The binder covered a patch of mouse endonuclease V (UniProt Q8C9A2) made up of parts of two helices, neighbouring strands and the loops around them. This surface mixed hydrophobic side chains with acidic and basic ones, and the binder was a nanobody with three complementarity-determining regions (CDRs).

Target sequence: PPEETLSLWKGEQARLKARVVDRDTEAWQRDPSFSGLQKVGGVDVSFVKGDSVRACASLVVLSYPELKVVYEDSRMVGLKAPYVSGFLAFREVPFLVELVQRLQEKEPDLMPQVVLVDGNGVLHQRGFGVACHLGVLTELPCIGVAKKLLQVDGLENNALHKEKIVLLQAGGDTFPLIGSSGTVLGMALRSHDHSTKPLYVSVGHRISLEVAVRLTHHCCRFRIPEPIRQADIRSREYI

Starting nanobody: QVQLQESGGGLVQAGGSLRLSCTTSGFTFSSIAFSWFRQAPGEEREFVGEISGSGDNIKYADSVKGRFTISRDNAKNTFYLQMNSLKTEDTAVYYCARDFVSNSGYGYDNWFDPWGQGTQVTVSS

A model of the two together, with the target as the first chain:
């Protein structure tokens, strides 16, 4: 994309980043058993193979702790912005916001109290990933859950990182992703006893990292948290 | 038993140098990553740096990059923190710790285990 477009996107990320809240804001978040949490959302954007324009965006809402789908909305969409690493959200977030708006109009009682997002939150080149972007625009608590390590701020998928992955022995085991600034940008999580590939959890909006990781783990019947898994399944059915 | 012991702390003038040592016992040294942390009075522990088991990968916090160097000596089961160009804001208790993973716990006491007892570094103006 043109250099002007990248400059505008960087400026927009910086402006919106100021609105991120990286601490717990909801009563259920402070409860050890997540008492009061009844609805967890998941979102996905899946692409038509071989087609850079057509995709399916999905929003699902699951009951908690049962993890049963109580709402789903999937739409074929036309992507307008090109893919650029570090700017993924500009392709996807407008459609996800639309899905949240449609839920508010159609079934407001099913609005999720937190949304798990396939992608990064603050673990990002500019500290503002897709989970942050969606969270700020919808003002919903959001968690970024990535399947691969984003190699920013001194984080590298090197021998040291792989050594730490080997030490993850049971579901719930974690190690911190410490950036060059010395801050914890996210956590590597072994999400299930039978999964050796970790997830990389980071804050999106209106949640602490500790709560984000604990909830993500509680949502995992498989490697991928159920809200994200169910959203992905729905998206793939349309493509 | 797995043990870590820091040494080499003390009082030094700003601009000076100091070398901390972390001696380990009770496990195979050469395959284990280690980290340095520091804690000033009334503050949370702060990451300083980390060295891989092989010694080939070393990570530093931005606040110390260029001034501090981490190294290890497998023959002595020891890793080091060389601190140069010290500033008064470097005053803290310095801890070494073995990189570890928690089975469900959060926070530095769960991600690093065991810890040394700490060694005081005081930088005067």
């Amino acid at each position: 994309p043109p250099e002007e477009t990248l400059s505008l996107w960087k400026g927009e990320q910086a402006r919106l980043k100021a609105r991120v809240v990286d601490r717990d804001t909801e009563a259920w978040q402070r409860d050890p058993s997540f008492s009061g949490l009844q609805k967890v959302g998941g979102v996905d954007v899946s692409f038509v193979k071989g087609d850079s324009v057509r995709a399916c965006a999905s929003l699902v809402v699951l009951s908690y702790p049962e993890l049963k789908v109580v709402y789903e909305d999937s739409r074929m969409v036309g992507l307008k912005a090109p893919y650029v690493s570090g700017f993924l959200a500009f392709r996807e977030v407008p459609f996800l916001v639309e899905l949240v708006q449609r839920l508010q109009e159609k079934e407001p009682d099913l609005m999720p109290q937190v949304v798990l997002v396939d992608g990064n939150g603050v673990l990002h080149q500019r500290g503002f990933g897709v989970a942050c972007h969606l969270g700020v625009l919808t003002e919903l608590p959001c968690i970024g859950v990535a399947k691969k390590l984003l190699q920013v701020d001194g984080l590298e998928n090197n021998a040291l990182h792989k050594e730490k992955i080997v030490l993850l022995q049971a579901g719930g085991d974690t190690f911190p992703l410490i950036g060059s600034s010395g801050t914890v940008l996210g956590m590597a999580l072994r999400s299930h006893d039978h999964s050796t590939k970790p997830l990389y959890v980071s804050v999106g909006h209106r949640i602490s990292l500790e709560v984000a990781v604990r909830l993500t783990h509680h949502c995992c019947r498989f490697r991928i948290p159920e809200p994200i898994r169910q959203a992905d399944i729905r998206s793939r059915e349309y493509i | 038993q797995v043990q870590l012991q820091e040494s080499g702390g003390g009082l030094v003038q700003a601009g000076g140098s100091l070398r901390l040592s972390c001696t380990t016992s009770g496990f195979t040294f050469s395959s284990i990553a280690f980290s340095w942390f520091r804690q000033a009075p009334g503050e949370e522990r702060e990451f300083v740096g980390e060295i891989s088991g092989s010694g080939d990968n070393i990570k530093y916090a931005d606040s110390v990059k260029g001034r501090f160097t981490i190294s290890r000596d497998n023959a002595k089961n020891t890793f080091y923190l060389q601190m140069n160009s010290l500033k008064t804001e470097d005053t803290a208790v310095y801890y070494c710790a073995r990189d570890f993973v928690s089975n469900s716990g959060y926070g530095y006491d769960n991600w690093f285990d065991p810890w040394g007892q700490g060694t005081q570094v005081t930088v005067s103006s």

All structures and binding outcomes described here were computed, and none was measured. Residues are numbered sequentially along each chain, not by an antibody scheme. Each variant was made from, and compared with, the best design so far, termed the baseline.

The first variant had aspartate in place of Glu50 in CDR2 and leucine in place of Val101 in CDR3. Glu50 had rested against target Leu160 and formed a salt bridge with Lys164, while Val101 had contacted target Leu167 and Leu168. The predicted effect was negative, and the binder could not be placed reliably. A shorter acid may have reached the lysine less well, or leucine may have crowded its neighbours, but neither idea could be checked.

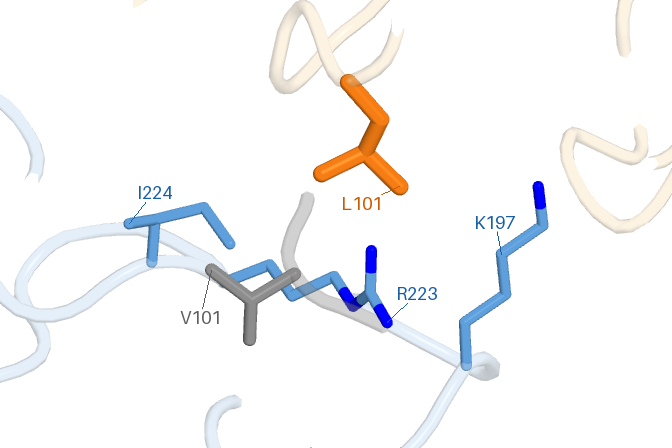
Leucine in place of binder Val101, with the old binder laid onto the new pose, showing the old side chain in gray, the new one in orange and target Lys197, Arg223 and Ile224 in blue. The close-ups each come from a single predicted structure, whose polar contacts are dashed; the text goes by what most predictions agree on, which may be fewer bonds.

The second variant carried leucine in place of Asn57 in CDR2 and methionine in place of Trp111 in CDR3. Asn57 had only grazed target Asn158, Ala159 and Leu160, whereas Trp111 had hydrogen-bonded to target Thr174 and lain against Pro176 and Met187. This pair had a negative predicted effect. No dependable pose emerged, although losing the broad indole ring and its hydrogen-bond donor was a plausible cause.

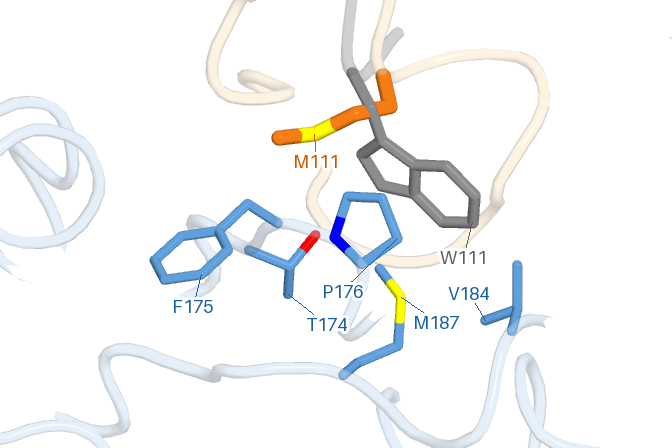
Methionine in place of binder Trp111, with target Thr174, Phe175, Pro176, Val184 and Met187.

The third variant altered the same two sets of contacts, with serine in place of Asn57 and leucine in place of Trp111. Again the predicted effect was negative and the binding geometry uncertain. The two results suggested that hydrophobicity alone could not replace the tryptophan, though position 57 had changed both times.

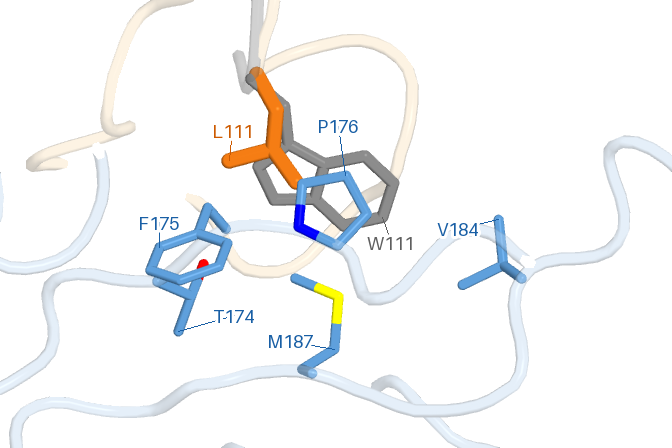
Leucine in place of binder Trp111, with target Thr174, Phe175, Pro176, Val184 and Met187.

Serine in place of Gly53 and threonine in place of Asn57, both in CDR2, made up the fourth variant. Gly53 had scarcely reached target Glu163, and Asn57 had only its light contacts with target residues 158 to 160. The predicted effect was strongly positive, and this variant became the baseline. Ser53 made two hydrogen bonds with target Glu163, one involving backbone, while Thr57 settled against target Asn158 and Leu160. A hydroxyl suits a carboxylate and threonine's methyl group suits a leucine, so either substitution or both could have accounted for the gain.

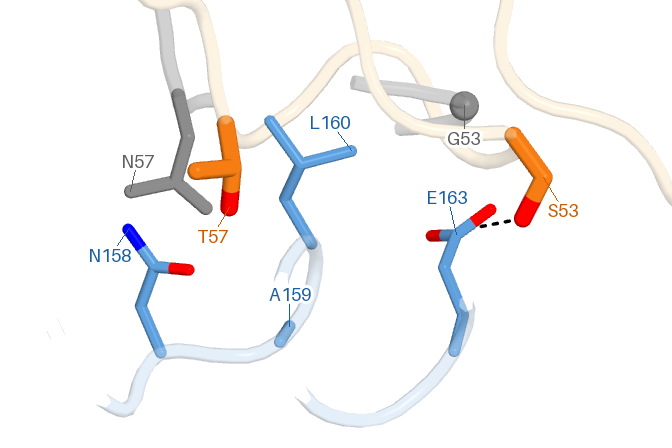
Serine in place of binder Gly53 and threonine in place of Asn57, with target Asn158, Ala159, Leu160 and Glu163.

The fifth variant put glutamine in place of Ala33 in CDR1 and glycine in place of Ser53. Ala33 had lightly brushed target Leu160 and Glu163, and Ser53 had hydrogen-bonded to that same glutamate. A large negative effect was predicted. The pose was unreliable, but removal of the serine hydroxyl probably contributed.

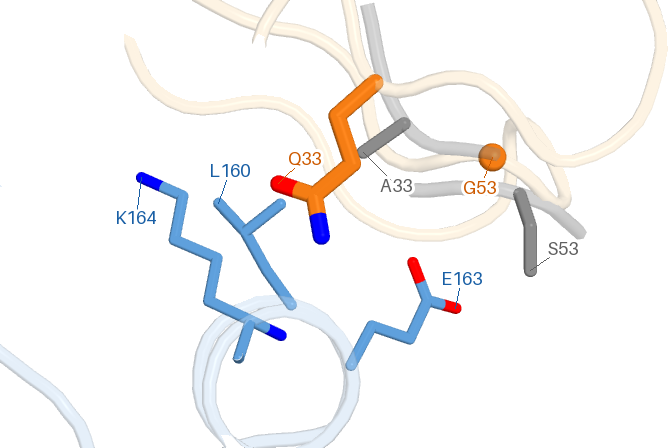
Glutamine in place of binder Ala33 and glycine in place of Ser53, with target Leu160, Glu163 and Lys164.

In the sixth variant, phenylalanine in place of Ala33, near target Leu160, accompanied glycine in place of Ser53, the partner of target Glu163. The predicted effect was also strongly negative, with no trustworthy placement of the binder. Any hydrophobic contact offered by the ring apparently failed to make up for the missing serine.

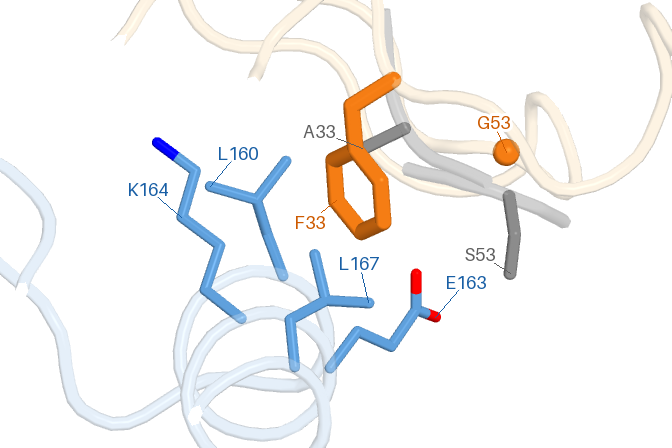
Phenylalanine in place of binder Ala33 and glycine in place of Ser53, with target Leu160, Glu163, Lys164 and Leu167.

The seventh variant combined glycine in place of Ser53 with methionine in place of Phe112 in CDR3. The serine had bonded to target Glu163, and the phenylalanine had lain on target Pro176 and Ile178 in the starting complex. Their replacement was strongly negative in the prediction and left the pose unresolved. Losing a polar anchor, a flat packing surface or both may have been responsible.

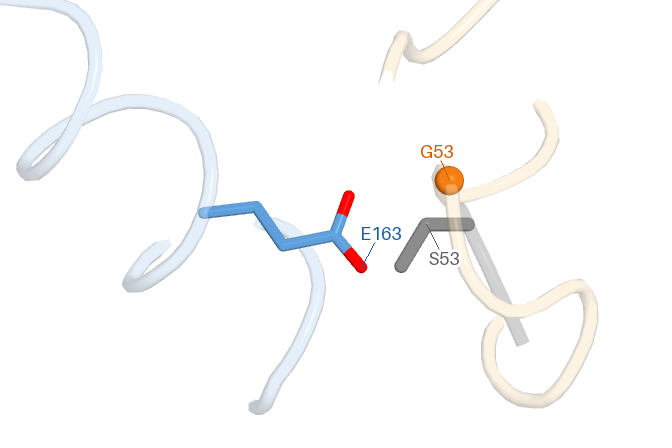
Glycine in place of binder Ser53, with target Glu163.

The eighth variant had tryptophan in place of Ala33, at the fringe of target Leu160 and Glu163, and glycine in place of the hydrogen-bonding Ser53. Once more the predicted effect was large and negative, and the complex could not be modelled with confidence. The loss of Ser53 was common to all four of these variants, which pointed to its importance, although it was never tested alone.

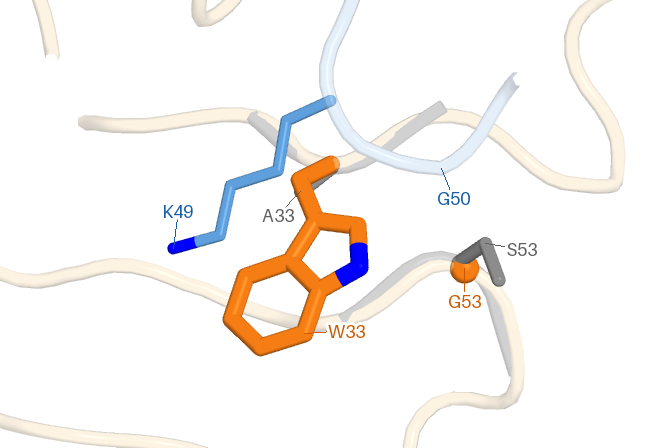
Tryptophan in place of binder Ala33 and glycine in place of Ser53, with the old binder laid onto the new pose and target Lys49 and Gly50 drawn.

The ninth variant contained arginine in place of Lys59, a CDR2 residue that had hydrogen-bonded to the backbone of target Ile178 and contacted Gly179. Its predicted effect was positive, and the substitution entered the baseline. Arg59 kept the backbone bond, despite lying near the like charge of target Lys164. Elsewhere, framework Phe37 gained contact with target Ile178, and binder Thr57 lost contact with target Asn158. The guanidinium group, with its several donors, may have offered better hydrogen-bond geometry, but the contacts did not clearly explain the gain.

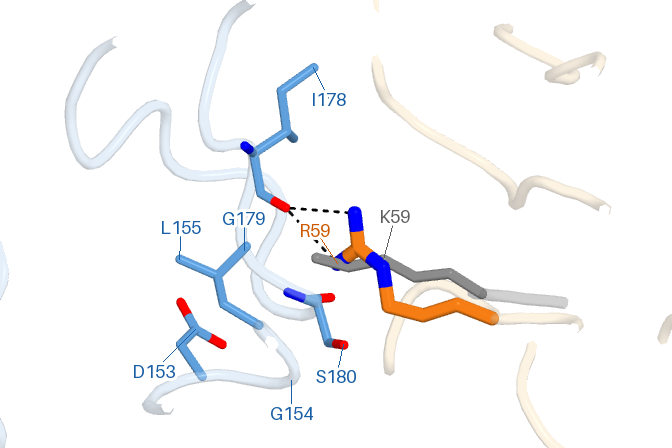
Arginine in place of binder Lys59, with target Asp153, Gly154, Leu155, Ile178, Gly179 and Ser180.

The tenth variant had lysine in place of Thr57 and, in CDR3, valine in place of both Asn103 and Tyr108. These residues had contacted target Leu160, Asp173 and Ile178, respectively. Together the substitutions had a strongly negative predicted effect. Lys57 and Val103 only skimmed the target, while Val108 met target Pro176 and Val184. Some new contacts appeared elsewhere, but binder Tyr106, Trp111 and Phe112 lost their respective packing against target Glu210, Met187 and Pro176. The cost may have come from this loosening of the CDR3 aromatics, and it could not be assigned to one substitution.

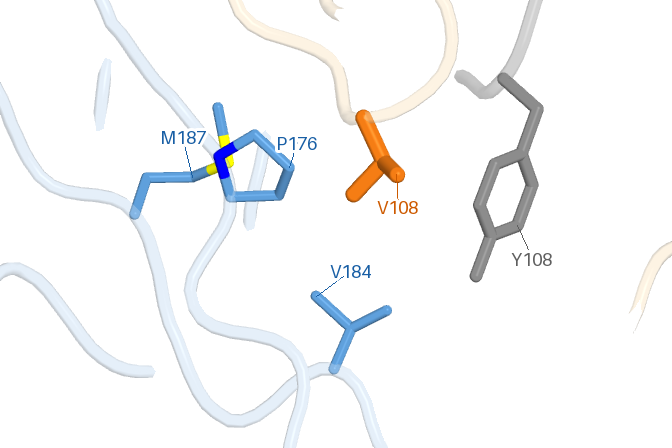
Valine in place of binder Tyr108, with the old binder laid onto the new pose and target Pro176, Val184 and Met187 drawn.

The eleventh variant brought tyrosine in place of Ile32 in CDR1, with threonine in place of Ser102 and tryptophan in place of Tyr106 in CDR3. On the target, Ile32 had contacted Leu167, Ser102 had grazed Asp173 and Thr174, and Tyr106 had rested on Leu209 and Glu210. The effect was predicted to be positive, and all three substitutions were carried forward. Trp106 spanned target Met187, Leu209, Glu210 and Val213, and Thr102 made two hydrogen bonds with target Thr174, one between backbones. Tyr32 hardly touched the target, while binder Arg59 gained contact with target Leu160 and binder Tyr108 left target Ile178. The larger ring probably covered the hydrophobic patch more fully, and threonine may have favoured an extended backbone, but their contributions were not separated.

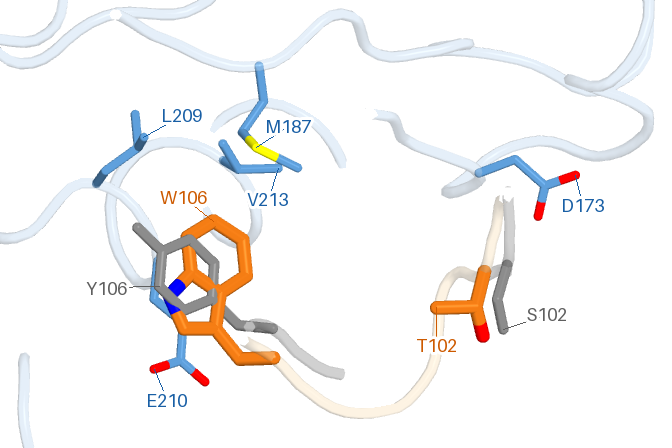
Tryptophan in place of binder Tyr106 and threonine in place of Ser102, with target Asp173, Met187, Leu209, Glu210 and Val213.

The twelfth variant put arginine in place of Trp106, which had covered target Met187, Leu209, Glu210 and Val213. The predicted effect was strongly negative. Arg106 formed a salt bridge with target Glu210 and lay against it, but gave up the three hydrophobic partners. An ion pair seemed to be worth much less here than broad nonpolar contact.

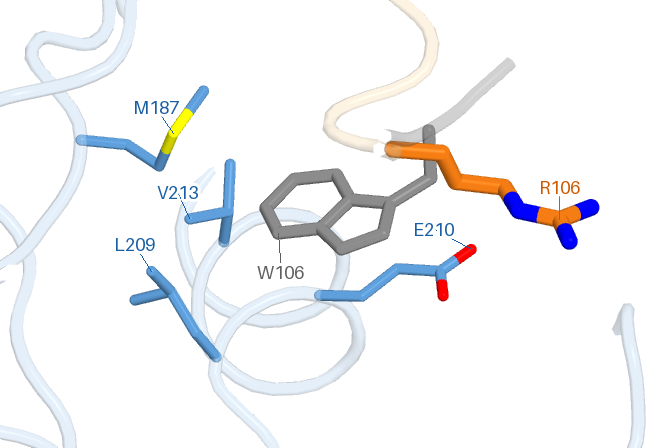
Arginine in place of binder Trp106, with target Met187, Leu209, Glu210 and Val213.

Leucine in place of Arg59 and asparagine in place of Thr102 formed the thirteenth variant. Arg59 had contacted target Leu160 and bonded to the Ile178 backbone, and Thr102 had bonded to target Thr174. A negative effect was predicted. Leu59 lay against target Gly154 and Ser180, and Asn102 made only glancing contact with target Asp173 and Thr174. Both positions had lost their hydrogen bonds, which probably outweighed the contacts gained by binder Phe47, Thr57 and Asp62.

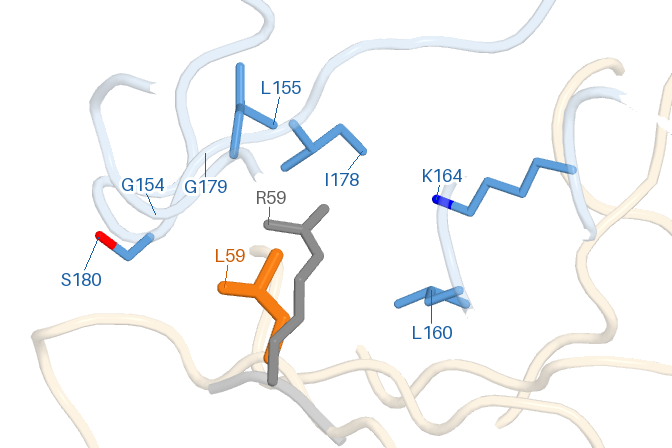
Leucine in place of binder Arg59, with target Gly154, Leu160, Lys164, Ile178 and Ser180 among the residues drawn.

The fourteenth variant had lysine in place of Ala33, which had just reached target Leu160 and Glu163. The predicted effect was roughly neutral, so the baseline kept alanine. Lys33 packed against target Leu160 and Lys164, bringing two positive charges together. Other contacts shifted both ways: binder Arg59 gained a hydrogen bond to target Ser180, while binder Thr102 lost its backbone pairing with target Thr174, and binder Ser52 and Arg59 left target Leu160. The gains and losses appeared to cancel.

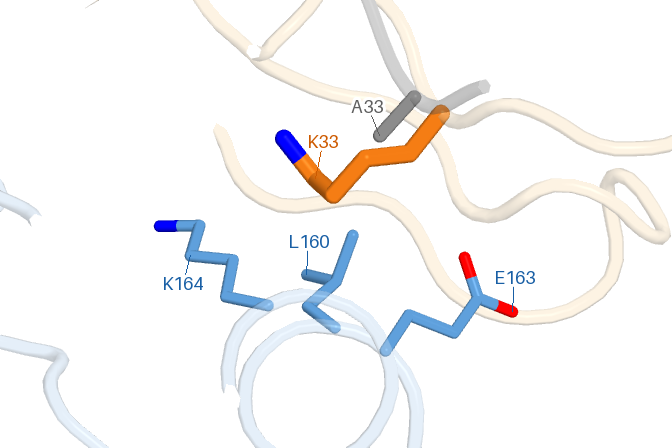
Lysine in place of binder Ala33, with target Leu160, Glu163 and Lys164.

The best design overall was the eleventh variant, which differed from the start by Tyr32, Ser53, Thr57, Arg59, Thr102 and Trp106. Their combined predicted effect was strongly positive, and the interface was modelled with confidence.

Final nanobody: QVQLQESGGGLVQAGGSLRLSCTTSGFTFSSYAFSWFRQAPGEEREFVGEISSSGDTIRYADSVKGRFTISRDNAKNTFYLQMNSLKTEDTAVYYCARDFVTNSGWGYDNWFDPWGQGTQVTVSS

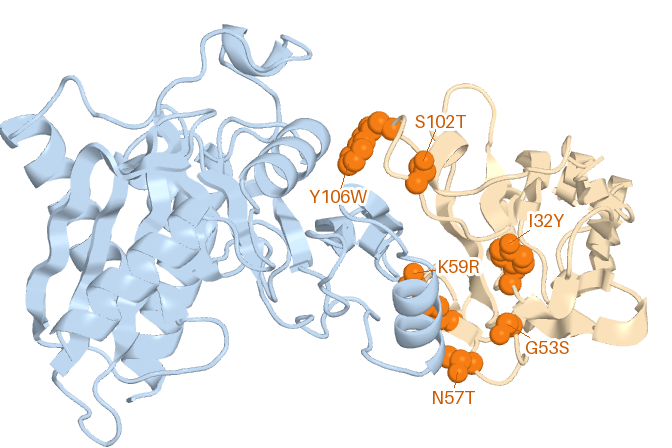
The whole final complex, with the target in pale blue, the binder in pale orange and the side chains that differ from the start as orange spheres.

Taken together, the predictions favoured hydrophobic coverage of this target, supported by well-placed hydrogen bonds. In CDR2, this meant small hydroxyl-bearing residues at 53 and 57 facing target Glu163 and Leu160, glutamate at 50 opposite target Lys164, and arginine at 59 reaching the backbone of target Ile178. In CDR3, it meant valine at 101 beside target Leu167 and Leu168, threonine at 102 along target Thr174 and, most directly supported, a large aromatic at 106 over target Met187, Leu209 and Val213. Binder Trp111 covered target Pro176, while Phe112 and framework Phe37 and Phe47 gathered around target Ile178. The predictions argued against trading the ring at 106 for a charge and showed no benefit from enlarging position 33. On the weaker evidence of combined substitutions, they also disfavoured glycine at 53, lysine at 57, loss of the hydrogen bonds at 59 and 102, and non-aromatic residues at 108, 111 and 112.